The starting design was a 74-residue, four-helix minibinder directed at a PAS fold-3 domain-containing protein from Actinomycetes.

Target sequence: MDTTYLHSEHGVGTQPHRIAQPLAGDWSAQLGWFRFYFDDDRWVWSSQVERMHGYKPGTTAPSTLLLLSHVHLDDYQRVAATLYDARRKHHPFSSHHRIIDTRHHTHDVIMVGAPFYGADGTLLGTHGFWLDATPLTQARANNPATRAADKQRAEHRQQRIRAATQC

Starting binder sequence: SEEDELFERFAEAFKDYLLERLEKQIEETEDEAERAELEQGKEEIKEQFSDPDMKIAIRNWFDEDGQRDFLANR

Predicted complex (target, then binder):
Amino acid sequence: MDTTYLHSEHGVGTQPHRIAQPLAGDWSAQLGWFRFYFDDDRWVWSSQVERMHGYKPGTTAPSTLLLLSHVHLDDYQRVAATLYDARRKHHPFSSHHRIIDTRHHTHDVIMVGAPFYGADGTLLGTHGFWLDATPLTQARANNPATRAADKQRAEHRQQRIRAATQC
Amino acid sequence: SEEDELFERFAEAFKDYLLERLEKQIEETEDEAERAELEQGKEEIKEQFSDPDMKIAIRNWFDEDGQRDFLANR
């Protein structure tokens, strides 16, 4: 239980290596959920998702623009396209990308979403979870230059957020 | 199929990992409202890993990056 490798020291005289056994490191373990309602373009973020972005729980009015403004510049176009396609086509989606929080720290996140339905079968939107998969042994960017660059990219991202559908 | 069986075993192991991490986070959290939200998260994870649409989304991640991130890169 306290190990950071496959449950096994593997290797010697043990189970064969299997692709289905996760080699879970010390990911931050921050897990949060969300919903997105198609009717009124409204996001609902759990407290953990707010914290992943650097907000105090209960103080965020999340929007697609806010979400995208936190996406690392190099991942922006892909994430925007993923969200755009999922909204238009109502299909399951996943994205593994970086976000920059309000304190300018970079997180590796996995966002997984699928259609969700009301009790009468009406398609209401997308629900899913957000996992902060930043390895614990990879400390937040400790390089001051990296922090400044990330801050600059976050500021530029807000200016370019409407470019969600470009190749 | 063999690929489907491998994914199912991965999904089960990944679900167990997430639940274990949530338990640890619950143990470290004193705020009652936040603990309740984390407990709800455990039920959400169990339900989501049984939802066919959600499993499609998880499998898409697994096929793209998850094998690498889980098996080689920590």

The binder's third helix lay across the target's strands, with Met54, Ala57, Ile58 and Trp61 in contact. Its first and fourth helices reached the target around Ile19 and Pro22, while Glu34 and Glu37 of its second helix made polar contacts with target Arg51 and Ser47. All structures were predicted, and every outcome reflects a computed interface score rather than a measurement. Each design was built on, and compared with, the best one so far, called the incumbent.

## Design 1: position 70

The first design had leucine in place of Phe70, a fourth-helix residue resting against target Pro22 and Trp27. The score was essentially unchanged, and the incumbent stayed. Leu70 held no steady contact and the binder shifted, suggesting that the ring's contacts were dispensable.

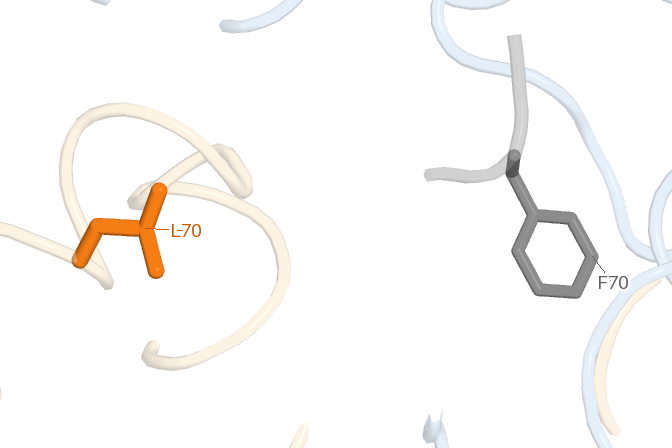
Leucine in place of Phe70, with the old binder laid onto the new pose; old side chains are gray, new ones orange and target residues blue, though none is close enough to appear here. The close-ups each come from a single predicted structure, whose polar contacts are dashed; the discussion ignores those that don't recur across predictions.

## Design 2: positions 45 and 57

Phenylalanine in place of Ile45 was combined with tryptophan in place of Ala57. Ile45, in the second helix, had touched target Leu31; Ala57 had met target Pro92 and Phe93 and made a backbone hydrogen bond to Ser94. A large predicted loss followed, and the pair was dropped. No reliable binding arrangement emerged. Either enlarged side chain may have crowded the target's strands.

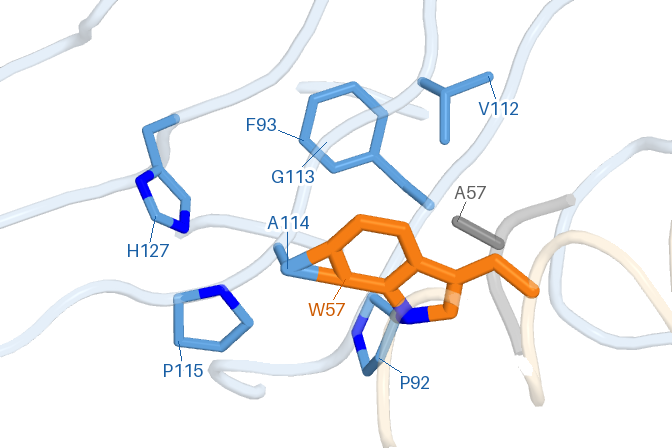
Tryptophan in place of Ala57, with target residues including Pro92, Phe93 and Val112.

## Design 3: position 61

This design carried tyrosine in place of Trp61, which had contacted target Trp27 and Ile110 and hydrogen-bonded through its backbone to Ser94. The modelled interface improved greatly, making this the incumbent. Tyr61 lay against target His17, Ser94, His96 and Ile110 and hydrogen-bonded to His96. The binder shifted, bringing its Leu18 and Ile45 onto target Phe129. A smaller ring with a polar tip probably suited this partly polar site.

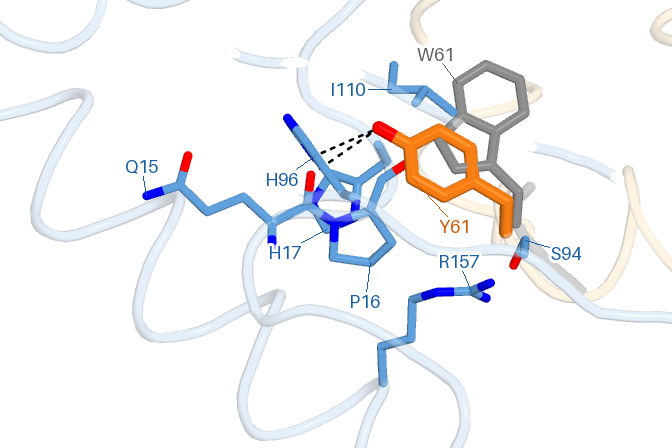
Tyrosine in place of Trp61, with the old binder laid onto the new pose, near target His17, Ser94, His96 and Ile110.

## Design 4: position 53

Glutamate was tried in place of Asp53, a third-helix residue adjoining target Pro92 and Pro115. The design scored level with the incumbent and was not retained. Glu53 touched only Pro115, while binder Gln40 gained contact with target Trp33. The site apparently accepted either length of acidic side chain.

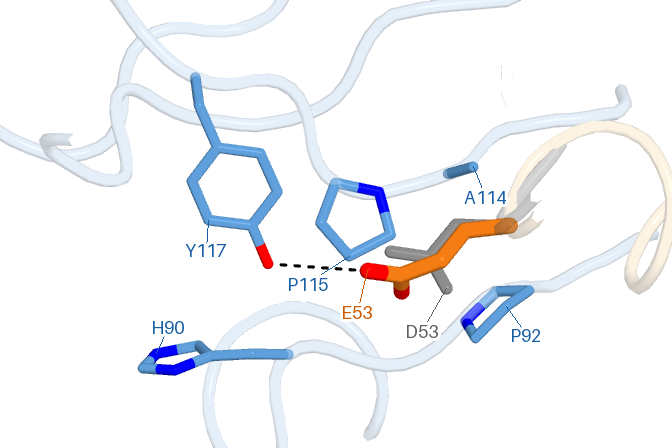
Glutamate in place of Asp53, beside target Pro92, Pro115 and Tyr117.

## Design 5: positions 57 and 69

Glycine in place of Ala57 accompanied glutamate in place of Asp69. Ala57 had rested on target Pro92, and Asp69, in the fourth helix, had only grazed target Ala20. The pair gave a predicted gain and was carried forward. Gly57 skimmed the target around Pro92 and Val112, Glu69 reached target Ala24, and binder Asn60 gained a hydrogen bond to target Ser94. Closer approach of the third helix or glutamate's longer reach could have helped; neither substitution was tested alone.

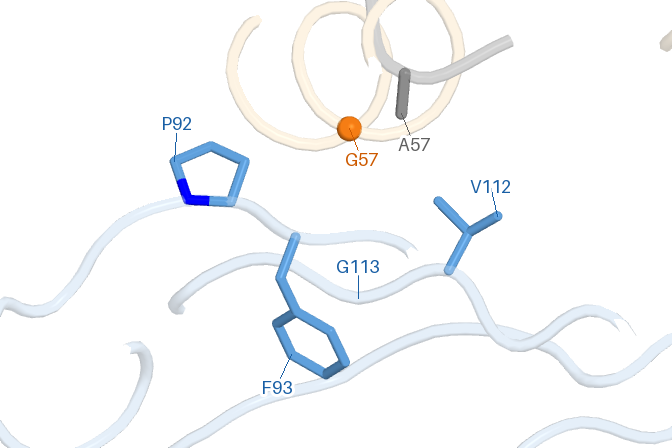
Glycine in place of Ala57, facing target Pro92, Phe93, Val112 and Gly113.

## Design 6: positions 14 and 48

Next came leucine in place of Phe14 and tryptophan in place of Gln48. Phe14, in the first helix, had contacted target Leu23, Phe129 and Leu131. Gln48, in the second, had touched target His127 and Gly128, hydrogen-bonding to the latter's backbone. The score hardly moved, and the incumbent stood. Leu14 merely brushed Leu23, whereas Trp48 covered target Leu31, Trp33, Gly128 and Phe129. Packing lost at one site may have offset packing gained at the other.

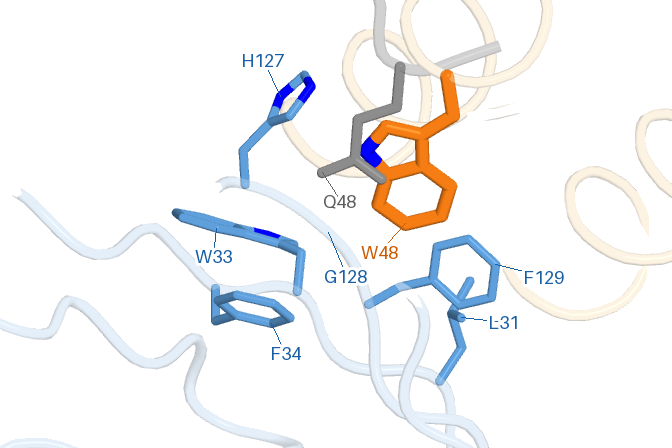
Tryptophan in place of Gln48, among target Leu31, Trp33, Gly128 and Phe129.

## Design 7: position 45

Leucine was introduced in place of Ile45, a neighbour of target Leu31. The design was inferior by the score and was discarded. Leu45 still touched Leu31 and binder Tyr17 gained a hydrogen bond to the target's Leu23 backbone, but binder Phe14 lost target Phe129. The different branching may have disturbed nearby packing, although the contacts gave no clear explanation.

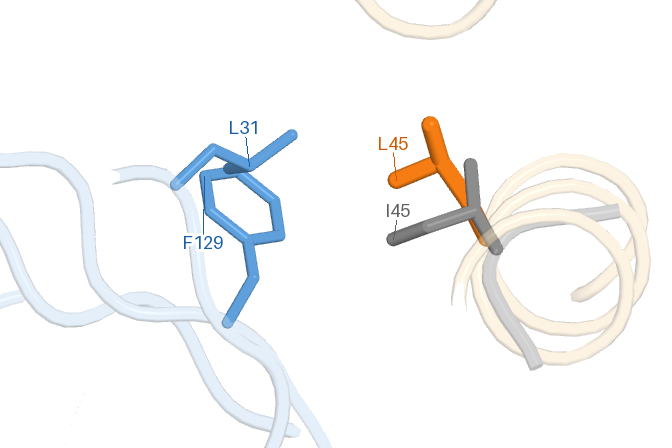
Leucine in place of Ile45, next to target Leu31 and Phe129.

## Design 8: position 48

Tryptophan in place of Gln48 was now tested alone, replacing the residue that met target His127 and Gly128. The modelled interface improved, and this became the incumbent. Trp48 settled against target Leu31, Trp33 and Phe129. Binder Arg21 and Gln25 gained contacts along the target strand from Ala29 to Leu31, although others disappeared, including a salt bridge from binder Glu47 to target Arg35. Covering this hydrophobic patch with a broad ring probably outweighed the lost polar bonds. The comparison also implied that Leu14 had cancelled the benefit in design 6.

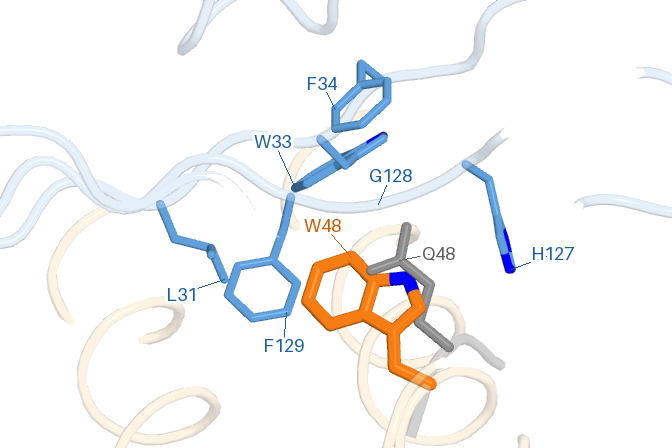
Tryptophan alone in place of Gln48, with target Leu31, Trp33 and Phe129.

## Design 9: positions 37 and 59

Isoleucine in place of Glu37 was paired with valine in place of Arg59. Glu37 had touched target Trp33, Ser46 and Ser47, with hydrogen bonds to Ser47 that included its backbone; Arg59, in the third helix, had no lasting target contact. The predicted loss was large, and both were rejected. The binder adopted a different pose, with Ile37 touching only Trp33 and Val59 making no steady contact. Removing the Ser47 bonds was a plausible cause, though valine might also have destabilized its helix.

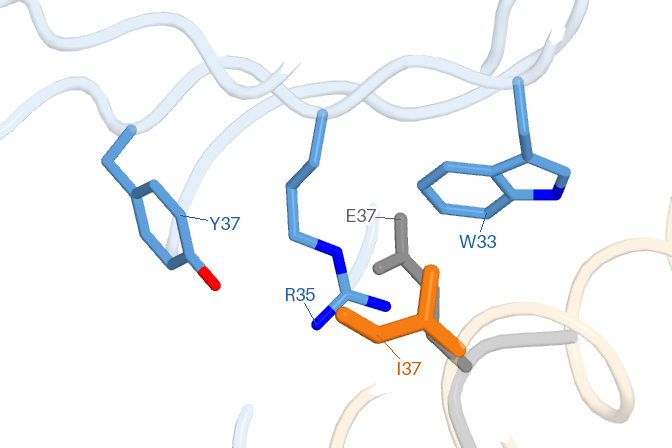
Isoleucine in place of Glu37, with the old binder laid onto the new pose, near target Trp33, Arg35 and Tyr37.

## Design 10: position 14

Tyrosine was put in place of Phe14, whose ring lay on target Leu23 and Phe129. The modelled interface deteriorated sharply, so phenylalanine stayed. Tyr14 made only glancing contact with target Leu131, and binder Leu18, Gln25 and Glu34 each lost a contact. The added hydroxyl was probably hard to accommodate among nonpolar side chains.

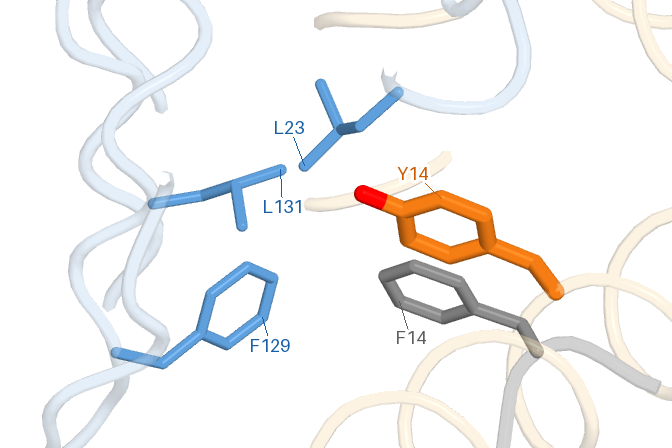
Tyrosine in place of Phe14, with target Leu23, Phe129 and Leu131.

## Design 11: position 70

Leucine in place of Phe70 was revisited, with the ring now resting on target Leu23. The score showed no appreciable change, and the incumbent remained. Leu70 preserved that contact, suggesting that an aromatic ring was unnecessary here.

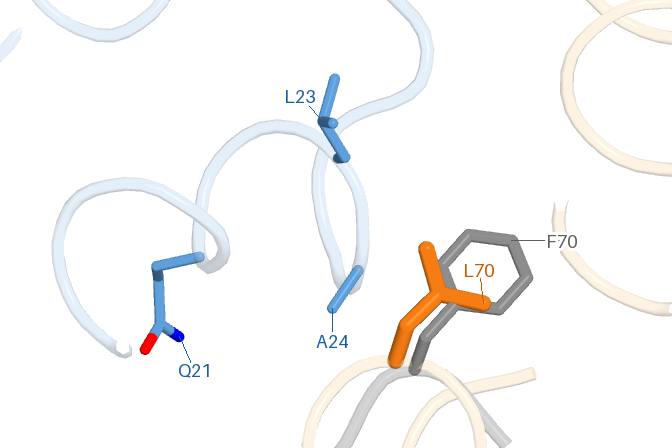
Leucine in place of Phe70, near target Gln21, Leu23 and Ala24.

## Design 12: position 61

This design had phenylalanine in place of Tyr61. The tyrosine had contacted target Ile19, His96 and Ile110, hydrogen-bonding to His96 and, through its backbone, to Ser94. The result was far inferior by the score and was set aside. Phe61 touched Ser94, His96 and Ile110 but made neither hydrogen bond. Since only a hydroxyl had been removed, the His96 bond probably accounted for much of tyrosine's advantage over both phenylalanine and tryptophan.

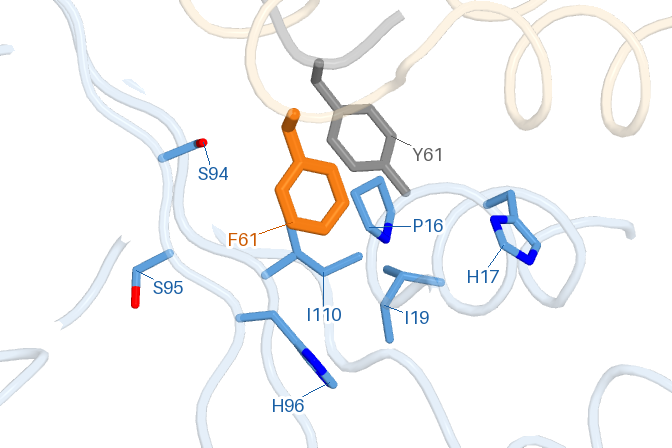
Phenylalanine in place of Tyr61, among target Ile19, Ser94, His96 and Ile110.

## Design 13: positions 34 and 58

Isoleucine in place of Glu34 came with tryptophan in place of Ile58. Glu34 had touched target Ser47 and formed a salt bridge with Arg51, while Ile58 had lain against target Phe129. The pair produced a large predicted loss and was not kept. The binder could not be placed with confidence. The missing charge pair, crowding at Phe129, or both could have been responsible.

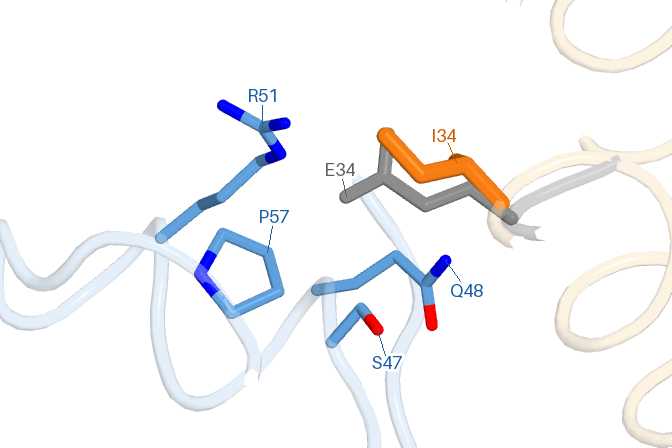
Isoleucine in place of Glu34, laid onto the earlier design's pose, with target Ser47, Gln48 and Arg51.

## Design 14: position 53

Glutamate in place of Asp53 was tried again, with the aspartate still beside target Pro92 and Pro115. The two designs scored about equally, leaving the incumbent in position. Glu53 kept both contacts and added a hydrogen bond to target Tyr117. That bond may have offered little over bonding to water.

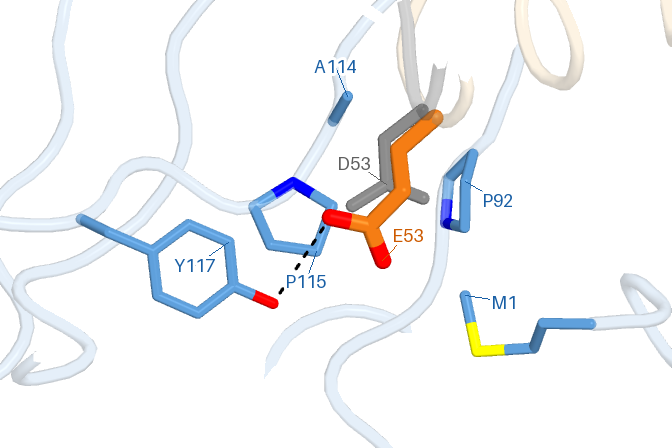
Glutamate in place of Asp53, with target Pro92, Pro115 and Tyr117.

## Design 15: positions 54 and 69

Glutamate in place of Met54 was combined with glutamine in place of Glu69. Met54 had covered target Ala114, His127, Gly128 and Phe129, and Glu69 had hydrogen-bonded to target Gln21. The modelled interface deteriorated severely, and neither substitution was retained. The predicted placement became unreliable. Burying a charge on the largely nonpolar strand surface was a likely cause, but a contribution from Gln69 could not be excluded.

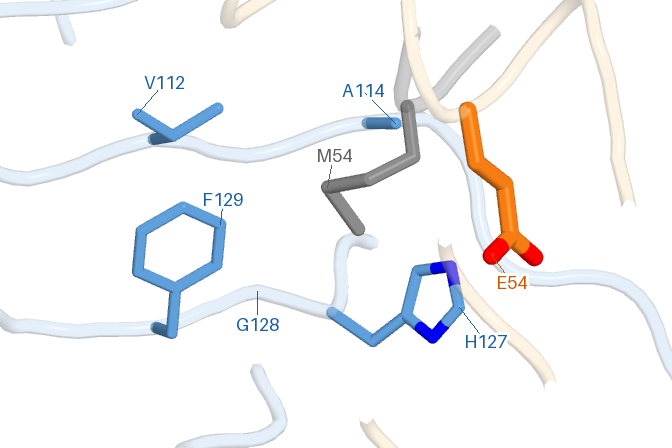
Glutamate in place of Met54, laid onto the earlier design's pose, facing target Ala114, His127, Gly128 and Phe129.

## Design 16: positions 14 and 69

Tyrosine in place of Phe14 was joined by glutamine in place of Glu69. The original residues had contacted target Leu23 and Phe129, and target Gln21, respectively. This design was much inferior by the score and was discarded. Neither new residue kept a steady contact, the pose shifted, and binder Glu37, Glu44 and Trp48 each lost a contact. Because Tyr14 alone had already caused a large predicted loss, the effect of Gln69 remained unresolved.

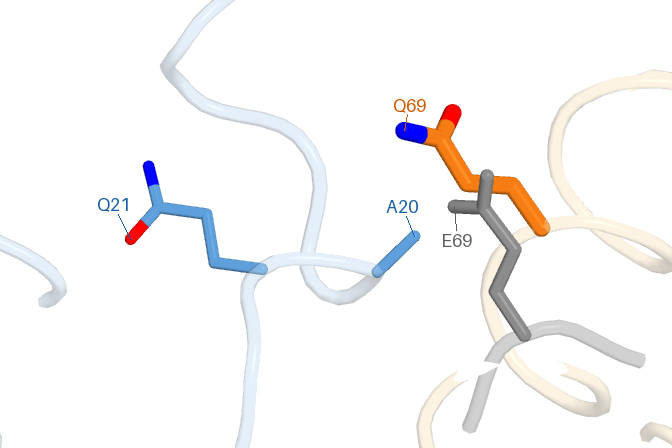
Glutamine in place of Glu69, near target Ala20 and Gln21.

## The final design and the target's preferences

Design 8 was the best overall, far superior to the start by the score and with a confidently predicted interface. It carried tryptophan in place of Gln48, glycine in place of Ala57, tyrosine in place of Trp61 and glutamate in place of Asp69.

Final binder sequence: SEEDELFERFAEAFKDYLLERLEKQIEETEDEAERAELEQGKEEIKEWFSDPDMKIGIRNYFDEDGQREFLANR

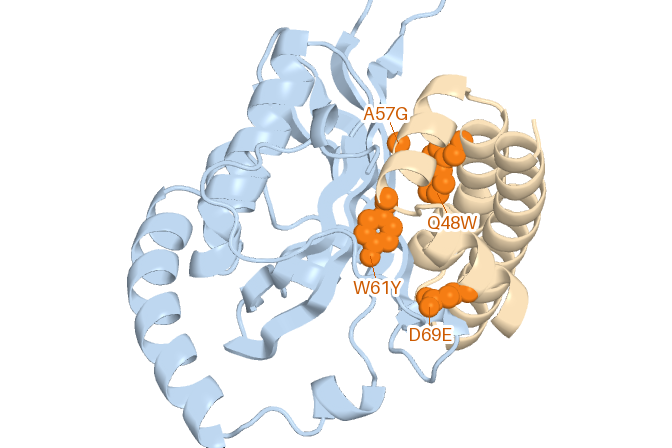
The whole final complex, with the target pale blue, the binder pale orange and side chains that differ from the start as orange spheres.

The predictions favored hydrophobic coverage of target Leu23, Leu31, Trp33 and Phe129, supplied by binder Phe14, Ile45 and Trp48, together with a tyrosine at 61 able to hydrogen-bond to target His96. Shape mattered as well as polarity: tyrosine at 14, phenylalanine at 61 and leucine at 45 were each disfavored alone, and leucine at 14 appeared costly too.

Paired substitutions gave less certain support for keeping the binder's third helix compact and nonpolar where it faced the strands, with Met54, Gly57 and Ile58, and for avoiding a charge at 54 or tryptophan at 57 or 58. With the same caveat, the predictions favored glutamates at binder positions 34, 37 and 69, facing target Arg51, Ser47 and Gln21. Binder positions 53 and 70 were more tolerant, accepting glutamate and leucine, respectively, with no clear predicted gain or loss.